# Fitting a nanobody to a NadR/Ttd14 AAA domain

How can a binder cover greasy side chains while also satisfying the charges and backbone groups between them? That is the problem at this site on a NadR/Ttd14 AAA domain-containing protein from Chloroflexota, where leucines and a tyrosine lie among acidic residues. All structures and outcomes here are model predictions, and experiments might show otherwise.

Target: MTNTPPTIAVVGPCASGKSTLIEKLKKRGYTAKHIAQEHSFVPDLWRKRAEPDVLIYLDVSFEESKQRQNISESPKSLYKNQIERLRHAREHADLFLNTTNLTPGEVFQQVQEYINQLKL

Starting nanobody: QVQLVESGGGLVQAGGSLRLSCGASGTSSRIDFMGWYRQASGKQRELVASITYRGRINYADSVKGRFTISRDNAKNTVYLQMNSLKPEDTAVYYCKAIFVSGGTLLHYWGQGTQVTVSS

Folding the sequences together gives this model.
């Protein structure tokens, strides 16, 4: 039996909270990876790059994404391109969590609760 | 209101088979996790098998090779095929579902179905 920690990959559009979640997970001893799927022309980069035990998709609305990035003007087409690049990951995620109305702490709490149920 | 309805439990002789089903109703949301847990008299509830929406499966060591979990995402239904049953498999079997609504994880349990394996 291997005692290798489970690998968690986090994907989502810009400003969905991926980096903050990953840092919180790492502080609790998880192996967590940020996969820049939203910028990739490879549909399943998350799988090829990480082969994760758990795939977490963090979503955010276009308007909230702009607000979090402190951008007043941004073409919605850039956001839509990110969403398209994320399509495969969205279809295969173990957890899909909309972060639009959640704090970073609430996101972490929901993710940790879910992971605990998987008995990894 | 989400409801989990288990079926397929009963009395069976050692070495026999049972197939459990659990259907989730009252939601159009995808269900991110479905699983079977069991609780034998005097013991804590334990995970038997789980399956995620993506199809990632885990089994308890005590059932590997004998039990098979599957799900039908279109029907929000999970199944547990239990083969080569032993008296130690006797327990109440509970279905569990986890999904996200409004940014919050929601946990639902079924009422349980008794499985009794006679020696």
């Amino acid at each position: 039996m291997t005692n290798t920690p489970p690998t968690i990959a986090v994907v989502g559009p810009c400003a969905s909270g991926k980096s903050t979640l990953i840092e919180k997970l790492k502080k609790r001893g998880y192996t967590a990876k940020h996969i820049a799927q939203e910028h990739s022309f490879v549909p399943d980069l998350w799988r090829k790059r990480a082969e994760p035990d758990v795939l977490i998709y963090l979503d955010v609305s276009f308007e909230e994404s702009k607000q979090r990035q402190n951008i007043s003007e941004s073409p919605k087409s850039l956001y839509k391109n990110q969403i398209e690049r994320l399509r495969h990951a969205r279809e295969h995620a173990d957890l899909f969590l909309n972060t639009t109305n959640l704090t970073p702490g609430e996101v972490f709490q929901q993710v940790q609760e879910y992971i605990n149920q998987l008995k990894l | 209101q989400v409801q989990l309805v288990e079926s397929g439990g009963g009395l069976v002789q050692a070495g026999g088979s049972l197939r459990l089903s659990c259907g989730a109703s009252g939601t159009s949301s995808r269900i991110d996790f479905m699983g079977w847990y069991r609780q034998a008299s005097g013991k804590q509830r334990e995970l038997v098998a789980s399956i995620t929406y993506r199809g990632r499966i885990n089994y308890a060591d005590s059932v590997k090779g004998r039990f098979t979990i599957s799900r039908d995402n279109a029907k929000n239904t999970v199944y547990l095929q239990m083969n080569s049953l032993k008296p130690e498999d006797t327990a109440v079997y509970y279905c569990k579902a986890i999904f996200v609504s409004g940014g919050t994880l929601l946990h639902y349990w079924g009422q349980g179905t008794q499985v009794t394996v006679s020696s």

Numbering runs sequentially along each chain, without an antibody scheme. The starting nanobody is the first running best, and each mutant is made from and compared with the running best.

## 1. What does H107N do?

H107N ranks worse. The CDR3 histidine hydrogen-bonds to target E113 and rests against E113 and Q117 on a helix. The shorter asparagine may not reach them, though the model cannot place this mutant reliably.

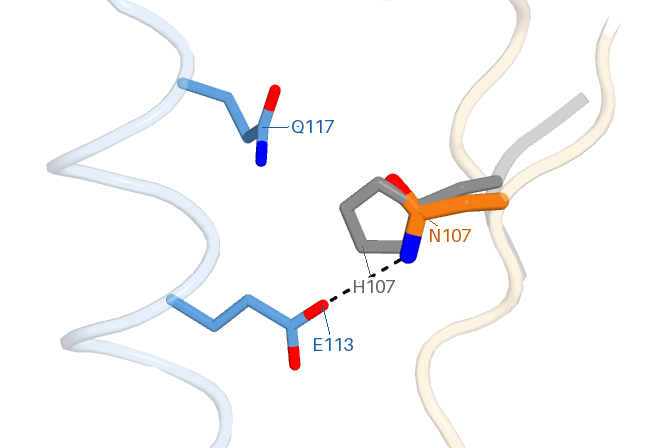
H107N beside target E113 and Q117, with the old side chain gray, the new one orange and target residues blue. The close-ups each come from a single predicted structure, whose polar contacts are dashed; the text counts only contacts that most of the models share.

## 2. How does I57T fare?

I57T ranks about the same and is not kept. Neither side chain at this CDR2 position makes lasting contact with the target, which probably explains the tie.

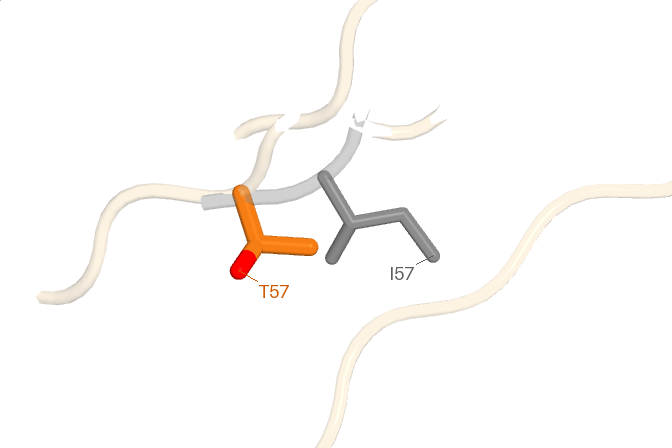
I57T, with no target residue near enough to draw.

## 3. What comes of G103T/L105Y?

By the model, G103T/L105Y is less likely to bind. In CDR3, G103 grazes the target, while L105 lies against target Q110, E113 and Y114. Larger residues may crowd this area, but the mutant's placement is uncertain.

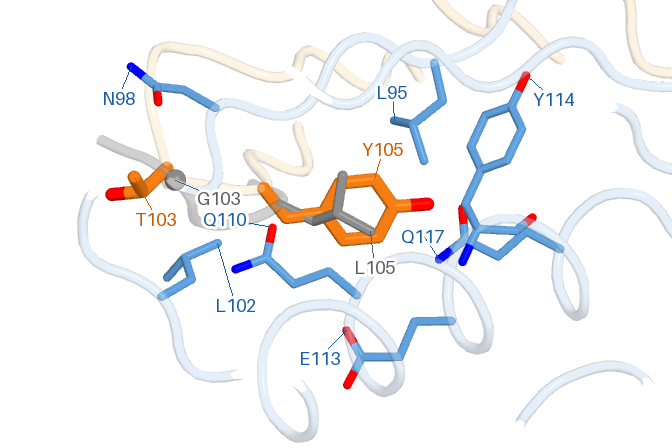
G103T/L105Y near target L102, Q110, E113 and Y114.

## 4. What happens with V100T?

V100T ranks better and becomes the running best. The CDR3 valine only brushes the target strand from L95 to L97. Threonine is similar in size, but hydrogen-bonds to the backbone of target F96 and packs against L97. Its hydroxyl likely helps by giving that backbone a partner.

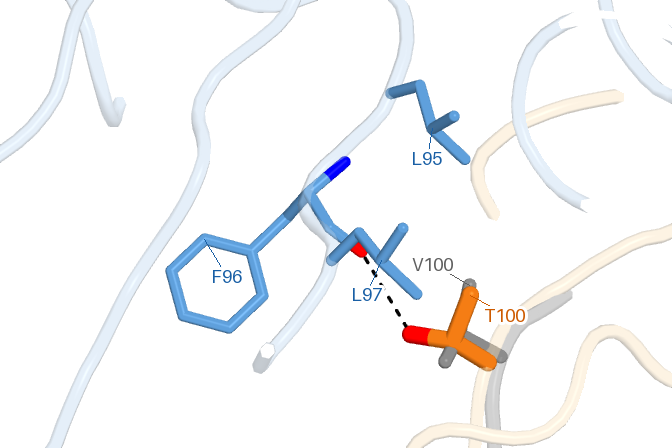
V100T beside target L95, F96 and L97.

## 5. Where does R30Q/T100P rank?

R30Q/T100P ranks far worse. R30 in CDR1 hydrogen-bonds to the target backbone at R90 and A93, as T100 does at F96. Glutamine has less reach and proline has no hydroxyl, so either could be responsible; no dependable structure emerges.

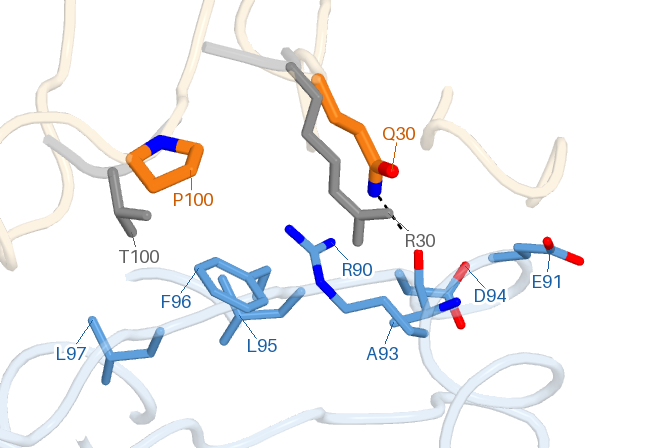
R30Q/T100P near target R90, A93, F96 and L97.

## 6. What is the effect of R30T/R54T?

R30T/R54T is far less likely to bind, by the model, which finds no convincing arrangement. R54 in CDR2 forms a salt bridge with target D94 and hydrogen-bonds to the backbone of P52 and D53. Short, neutral threonines probably replace neither these links nor those of binder R30.

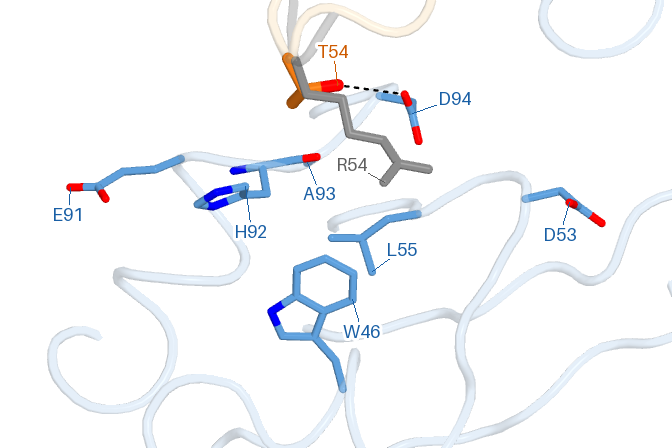
R54T among target W46, D53, H92 and D94.

## 7. How does F33L/T104I compare?

F33L/T104I ranks better, and both mutations carry forward. Leucine in CDR1 touches target Y114, Q117 and L118 just as phenylalanine does, and either residue at CDR3 position 104 merely skims target Q110. The contacts do not clearly explain the gain.

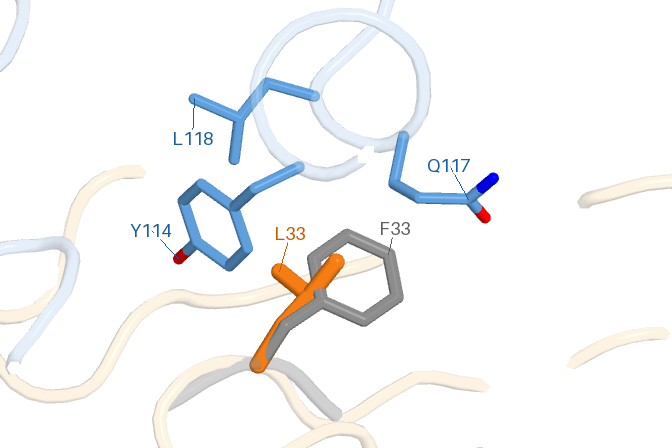
F33L against target Y114, Q117 and L118.

## 8. What does T52R/N58E do?

T52R/N58E leaves the ranking about level and is set aside. In CDR2, arginine trades threonine's hydrogen bond to target D94 for a salt bridge and reaches the D53 backbone, while glutamate settles against target K119. Binder D32 loses its hydrogen bonds to target F96 and Y114, perhaps cancelling those gains.

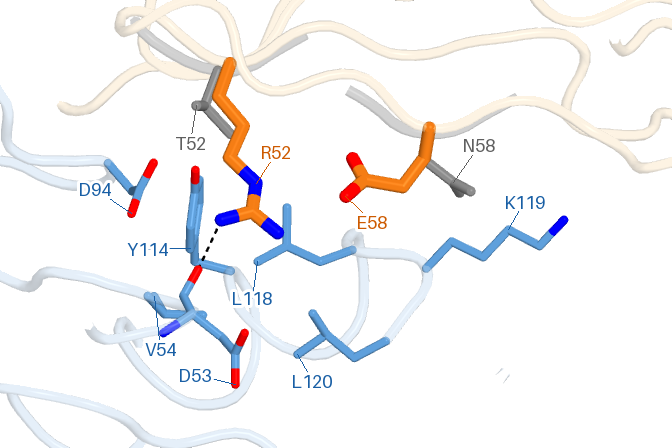
T52R/N58E near target D53, D94, L118 and K119.

## 9. What comes of R56F/N58M?

R56F/N58M is more likely to bind, by the model, and becomes the running best. In CDR2, phenylalanine gives up arginine's salt bridge and hydrogen bond with target D53 but packs against P6, D53 and L118. Methionine lies along target N3, L118 and K119, where asparagine makes only glancing contact.

Binder Y37 also gains a hydrogen bond to target Q117, and binder S50 one to the L118 backbone. Covering this nonpolar patch seems to outweigh the lost charge pair, though neither mutation is tested alone.

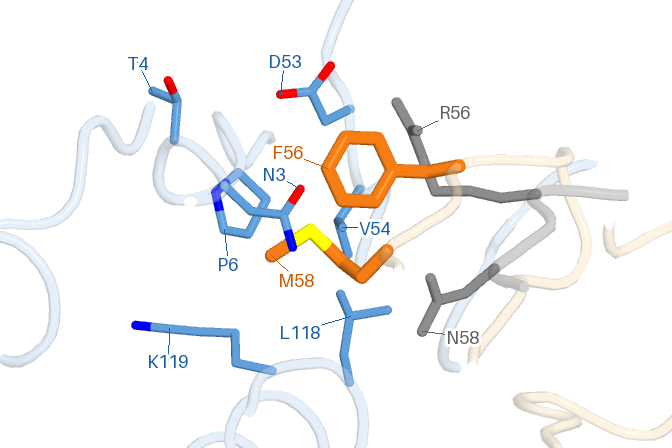
R56F/N58M near target N3, P6, D53, L118 and K119.

## 10. How does Y53I/I104A fare?

Y53I/I104A ranks worse. CDR2 position 53 exchanges a hydrogen bond from its backbone to target D94 for simple packing, and alanine in CDR3 scarcely reaches target Q110, which I104 now rests against. Either loss could matter.

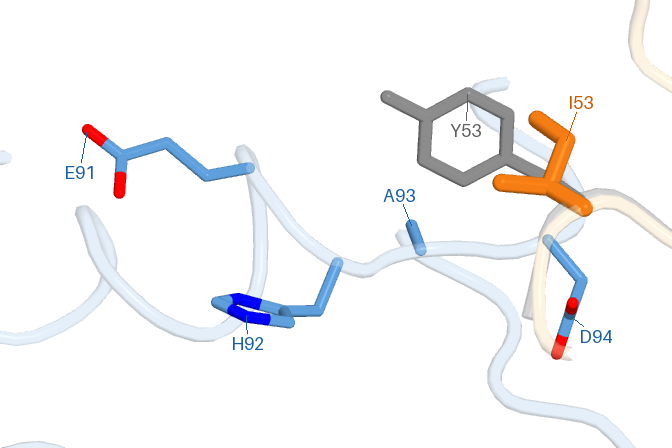
Y53I beside target H92, A93 and D94.

## 11. What happens with T52R alone?

T52R ranks far worse. Arginine again swaps the hydrogen bond to target D94 for a salt bridge, but binder D32 and L33 lose contacts with target Y114, and binder Y37 loses its bond to Q117. The long side chain may push the binder off that helix. The tie in mutant 8 suggests that the cost depends on neighbouring residues.

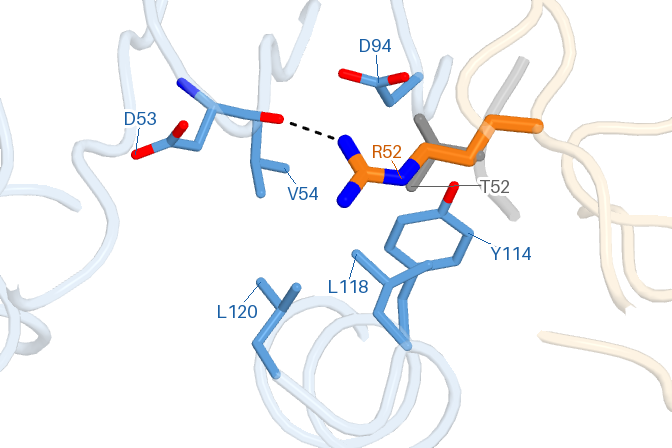
T52R among target D53, D94, Y114 and L118.

## 12. Where does R54V rank?

R54V ranks far worse, with no trustworthy bound structure. Arginine lies against target W46 and H92, pairs with D94 and bonds to the backbone of P52 and D53. Valine lacks the length, charge and side-chain donors for this, suggesting that R54 is an anchor.

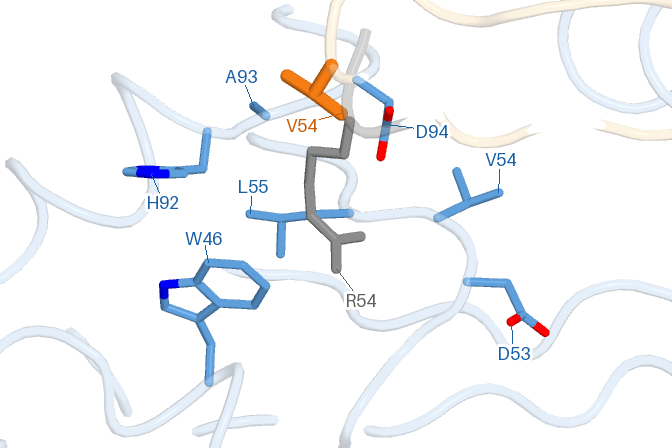
R54V among target W46, D53, H92 and D94.

## 13. What is the effect of T52R/M58N?

By the model, T52R/M58N is far less likely to bind. Arginine bridges to target D94 with the same losses at Y114 and Q117, and asparagine gives up methionine's packing against target N3, L118 and K119. T52R alone could account for the drop.

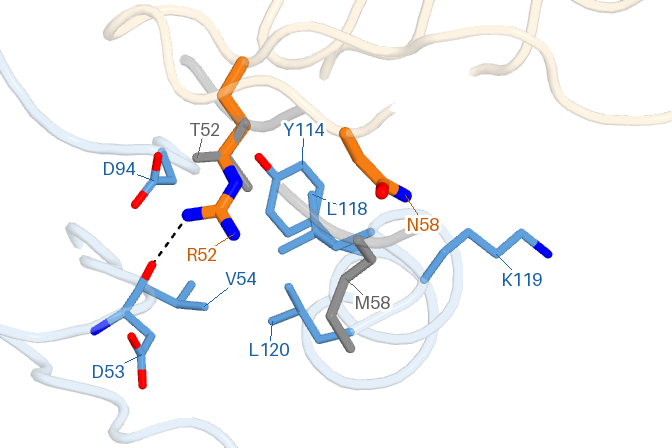
T52R/M58N near target D94, Y114, L118 and K119.

## 14. How does T52R/S101R compare?

T52R/S101R ranks far worse. CDR3 position 101 has no stable target contact as serine or arginine. R52 repeats its trade of helix contacts for a salt bridge, making it the likelier cause.

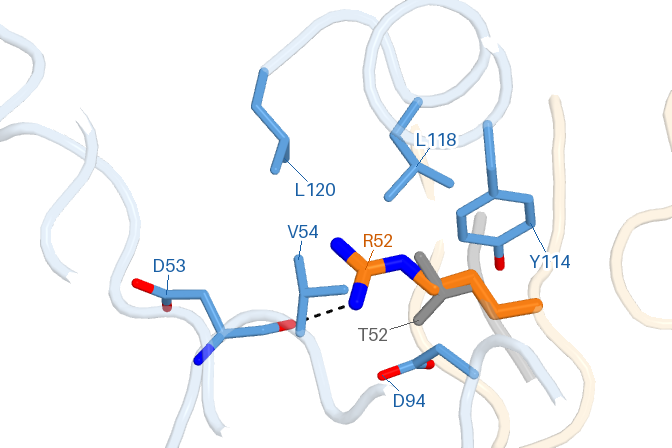
T52R beside target D53, D94 and Y114.

## 15. What does S28D/T52R do?

S28D/T52R ranks worse. Neither residue at CDR1 position 28 engages the target steadily, and the salt bridge from R52 again comes with losses at target Y114 and Q117. The contacts do not explain why the drop is milder than for T52R alone.

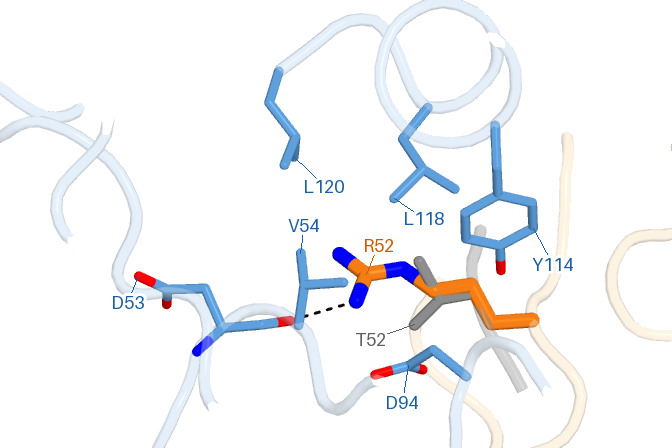
T52R near target D94, Y114 and L118.

## 16. What comes of T52R/I57T?

The model makes T52R/I57T less likely to bind. Binder position 57 still has no lasting partner, while R52 pairs with target D94 and the same helix contacts disappear. Binder R30 gains contacts with target R90 and F96, but whether these soften the fall is unclear.

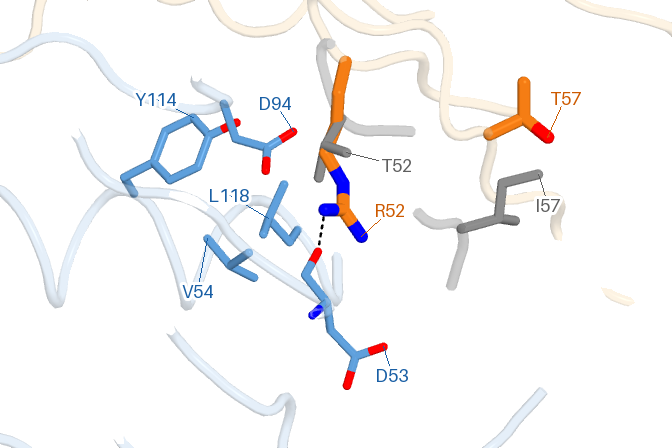
T52R/I57T with target D53, D94, Y114 and L118.

## 17. How does R54S/L105P fare?

R54S/L105P ranks worse. Serine hydrogen-bonds to target D94 but lacks arginine's salt bridge and wider network. Proline meets target L95 and L97 instead of E113 and Y114 and, having no backbone NH, is poorly suited to keep the bond to Q110, which disappears. Both mutations may contribute.

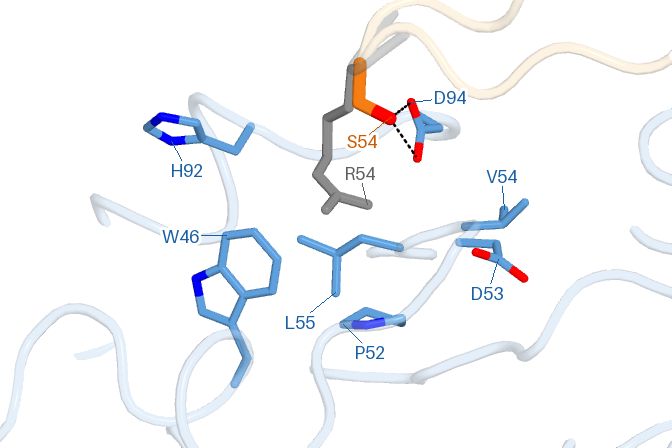
R54S among target W46, P52, D53, H92 and D94.

## 18. What happens with Y53L/G103N?

Y53L/G103N is less likely to bind, by the model. With leucine, the CDR2 backbone loses its bond to target D94, as it does with isoleucine, so tyrosine may help shape the loop. Asparagine in CDR3 packs against target L102, which glycine only brushes, but binder I104 loses its packing on Q110.

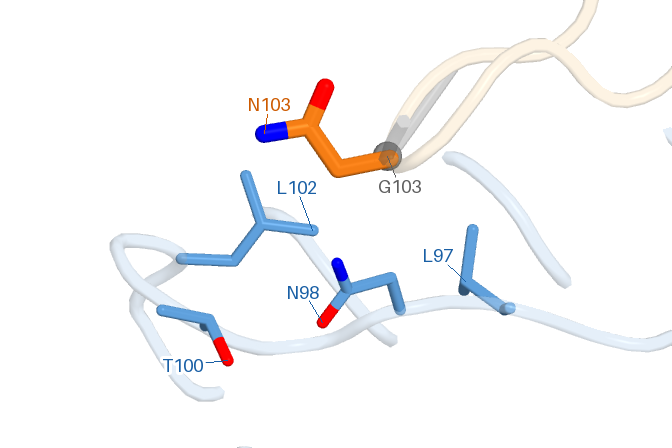
G103N near target L97, N98 and L102.

## 19. Where does T52S/T100I rank?

T52S/T100I ranks worse. Serine loses threonine's hydrogen bond to target D94 and its close fit against L118. Isoleucine packs against target L95 and Y114 but forfeits the bond to the F96 backbone. The new packing apparently cannot offset the combined losses.

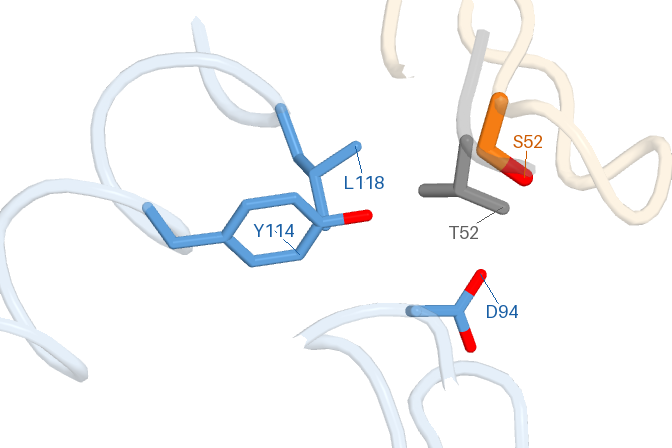
T52S beside target D94, Y114 and L118.

## Which design ranks best overall?

Mutant 9, carrying F33L/R56F/N58M/V100T/T104I, ranks far better than the start, and its interface is predicted with confidence.

Final nanobody: QVQLVESGGGLVQAGGSLRLSCGASGTSSRIDLMGWYRQASGKQRELVASITYRGFIMYADSVKGRFTISRDNAKNTVYLQMNSLKPEDTAVYYCKAIFTSGGILLHYWGQGTQVTVSS

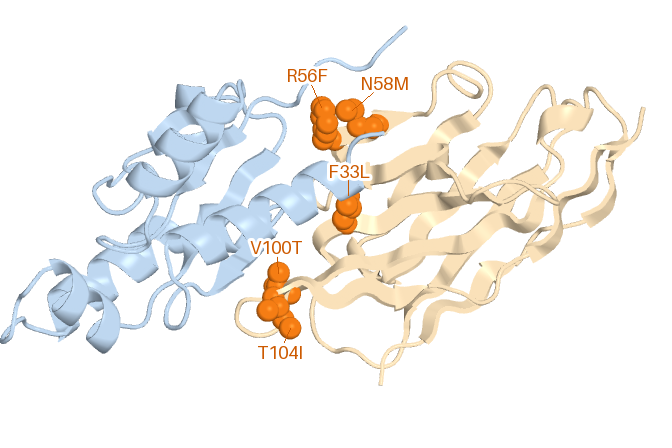
The final complex, with the target pale blue, the binder pale orange and side chains that differ from the start as orange spheres.

## What does this target want from a binder?

Around target D94, the predictions favor a precise polar fit from CDR2: a long, positive arginine at 54, a compact threonine at 52 and a hydrogen bond from the backbone of Y53. Beside target L118, they favor hydrophobic cover from binder F56 and M58, which are supported as a pair.

Along the target strand, the model prefers binder T100, whose hydroxyl meets the F96 backbone, and the best design keeps R30 bonded to the backbone of target A93. The target helix from Q110 to L118 takes nonpolar packing from binder L33, I98, I104 and L105, with hydrogen bonds from D32, Y37, K96 and H107.

The predictions argue against shortening binder R54 or H107 and, less directly, against removing the hydroxyl at 100 or replacing Y53 or L105. They also disfavor arginine at 52 alongside F56, where a new salt bridge appears to be worth less than the helix contacts lost with it.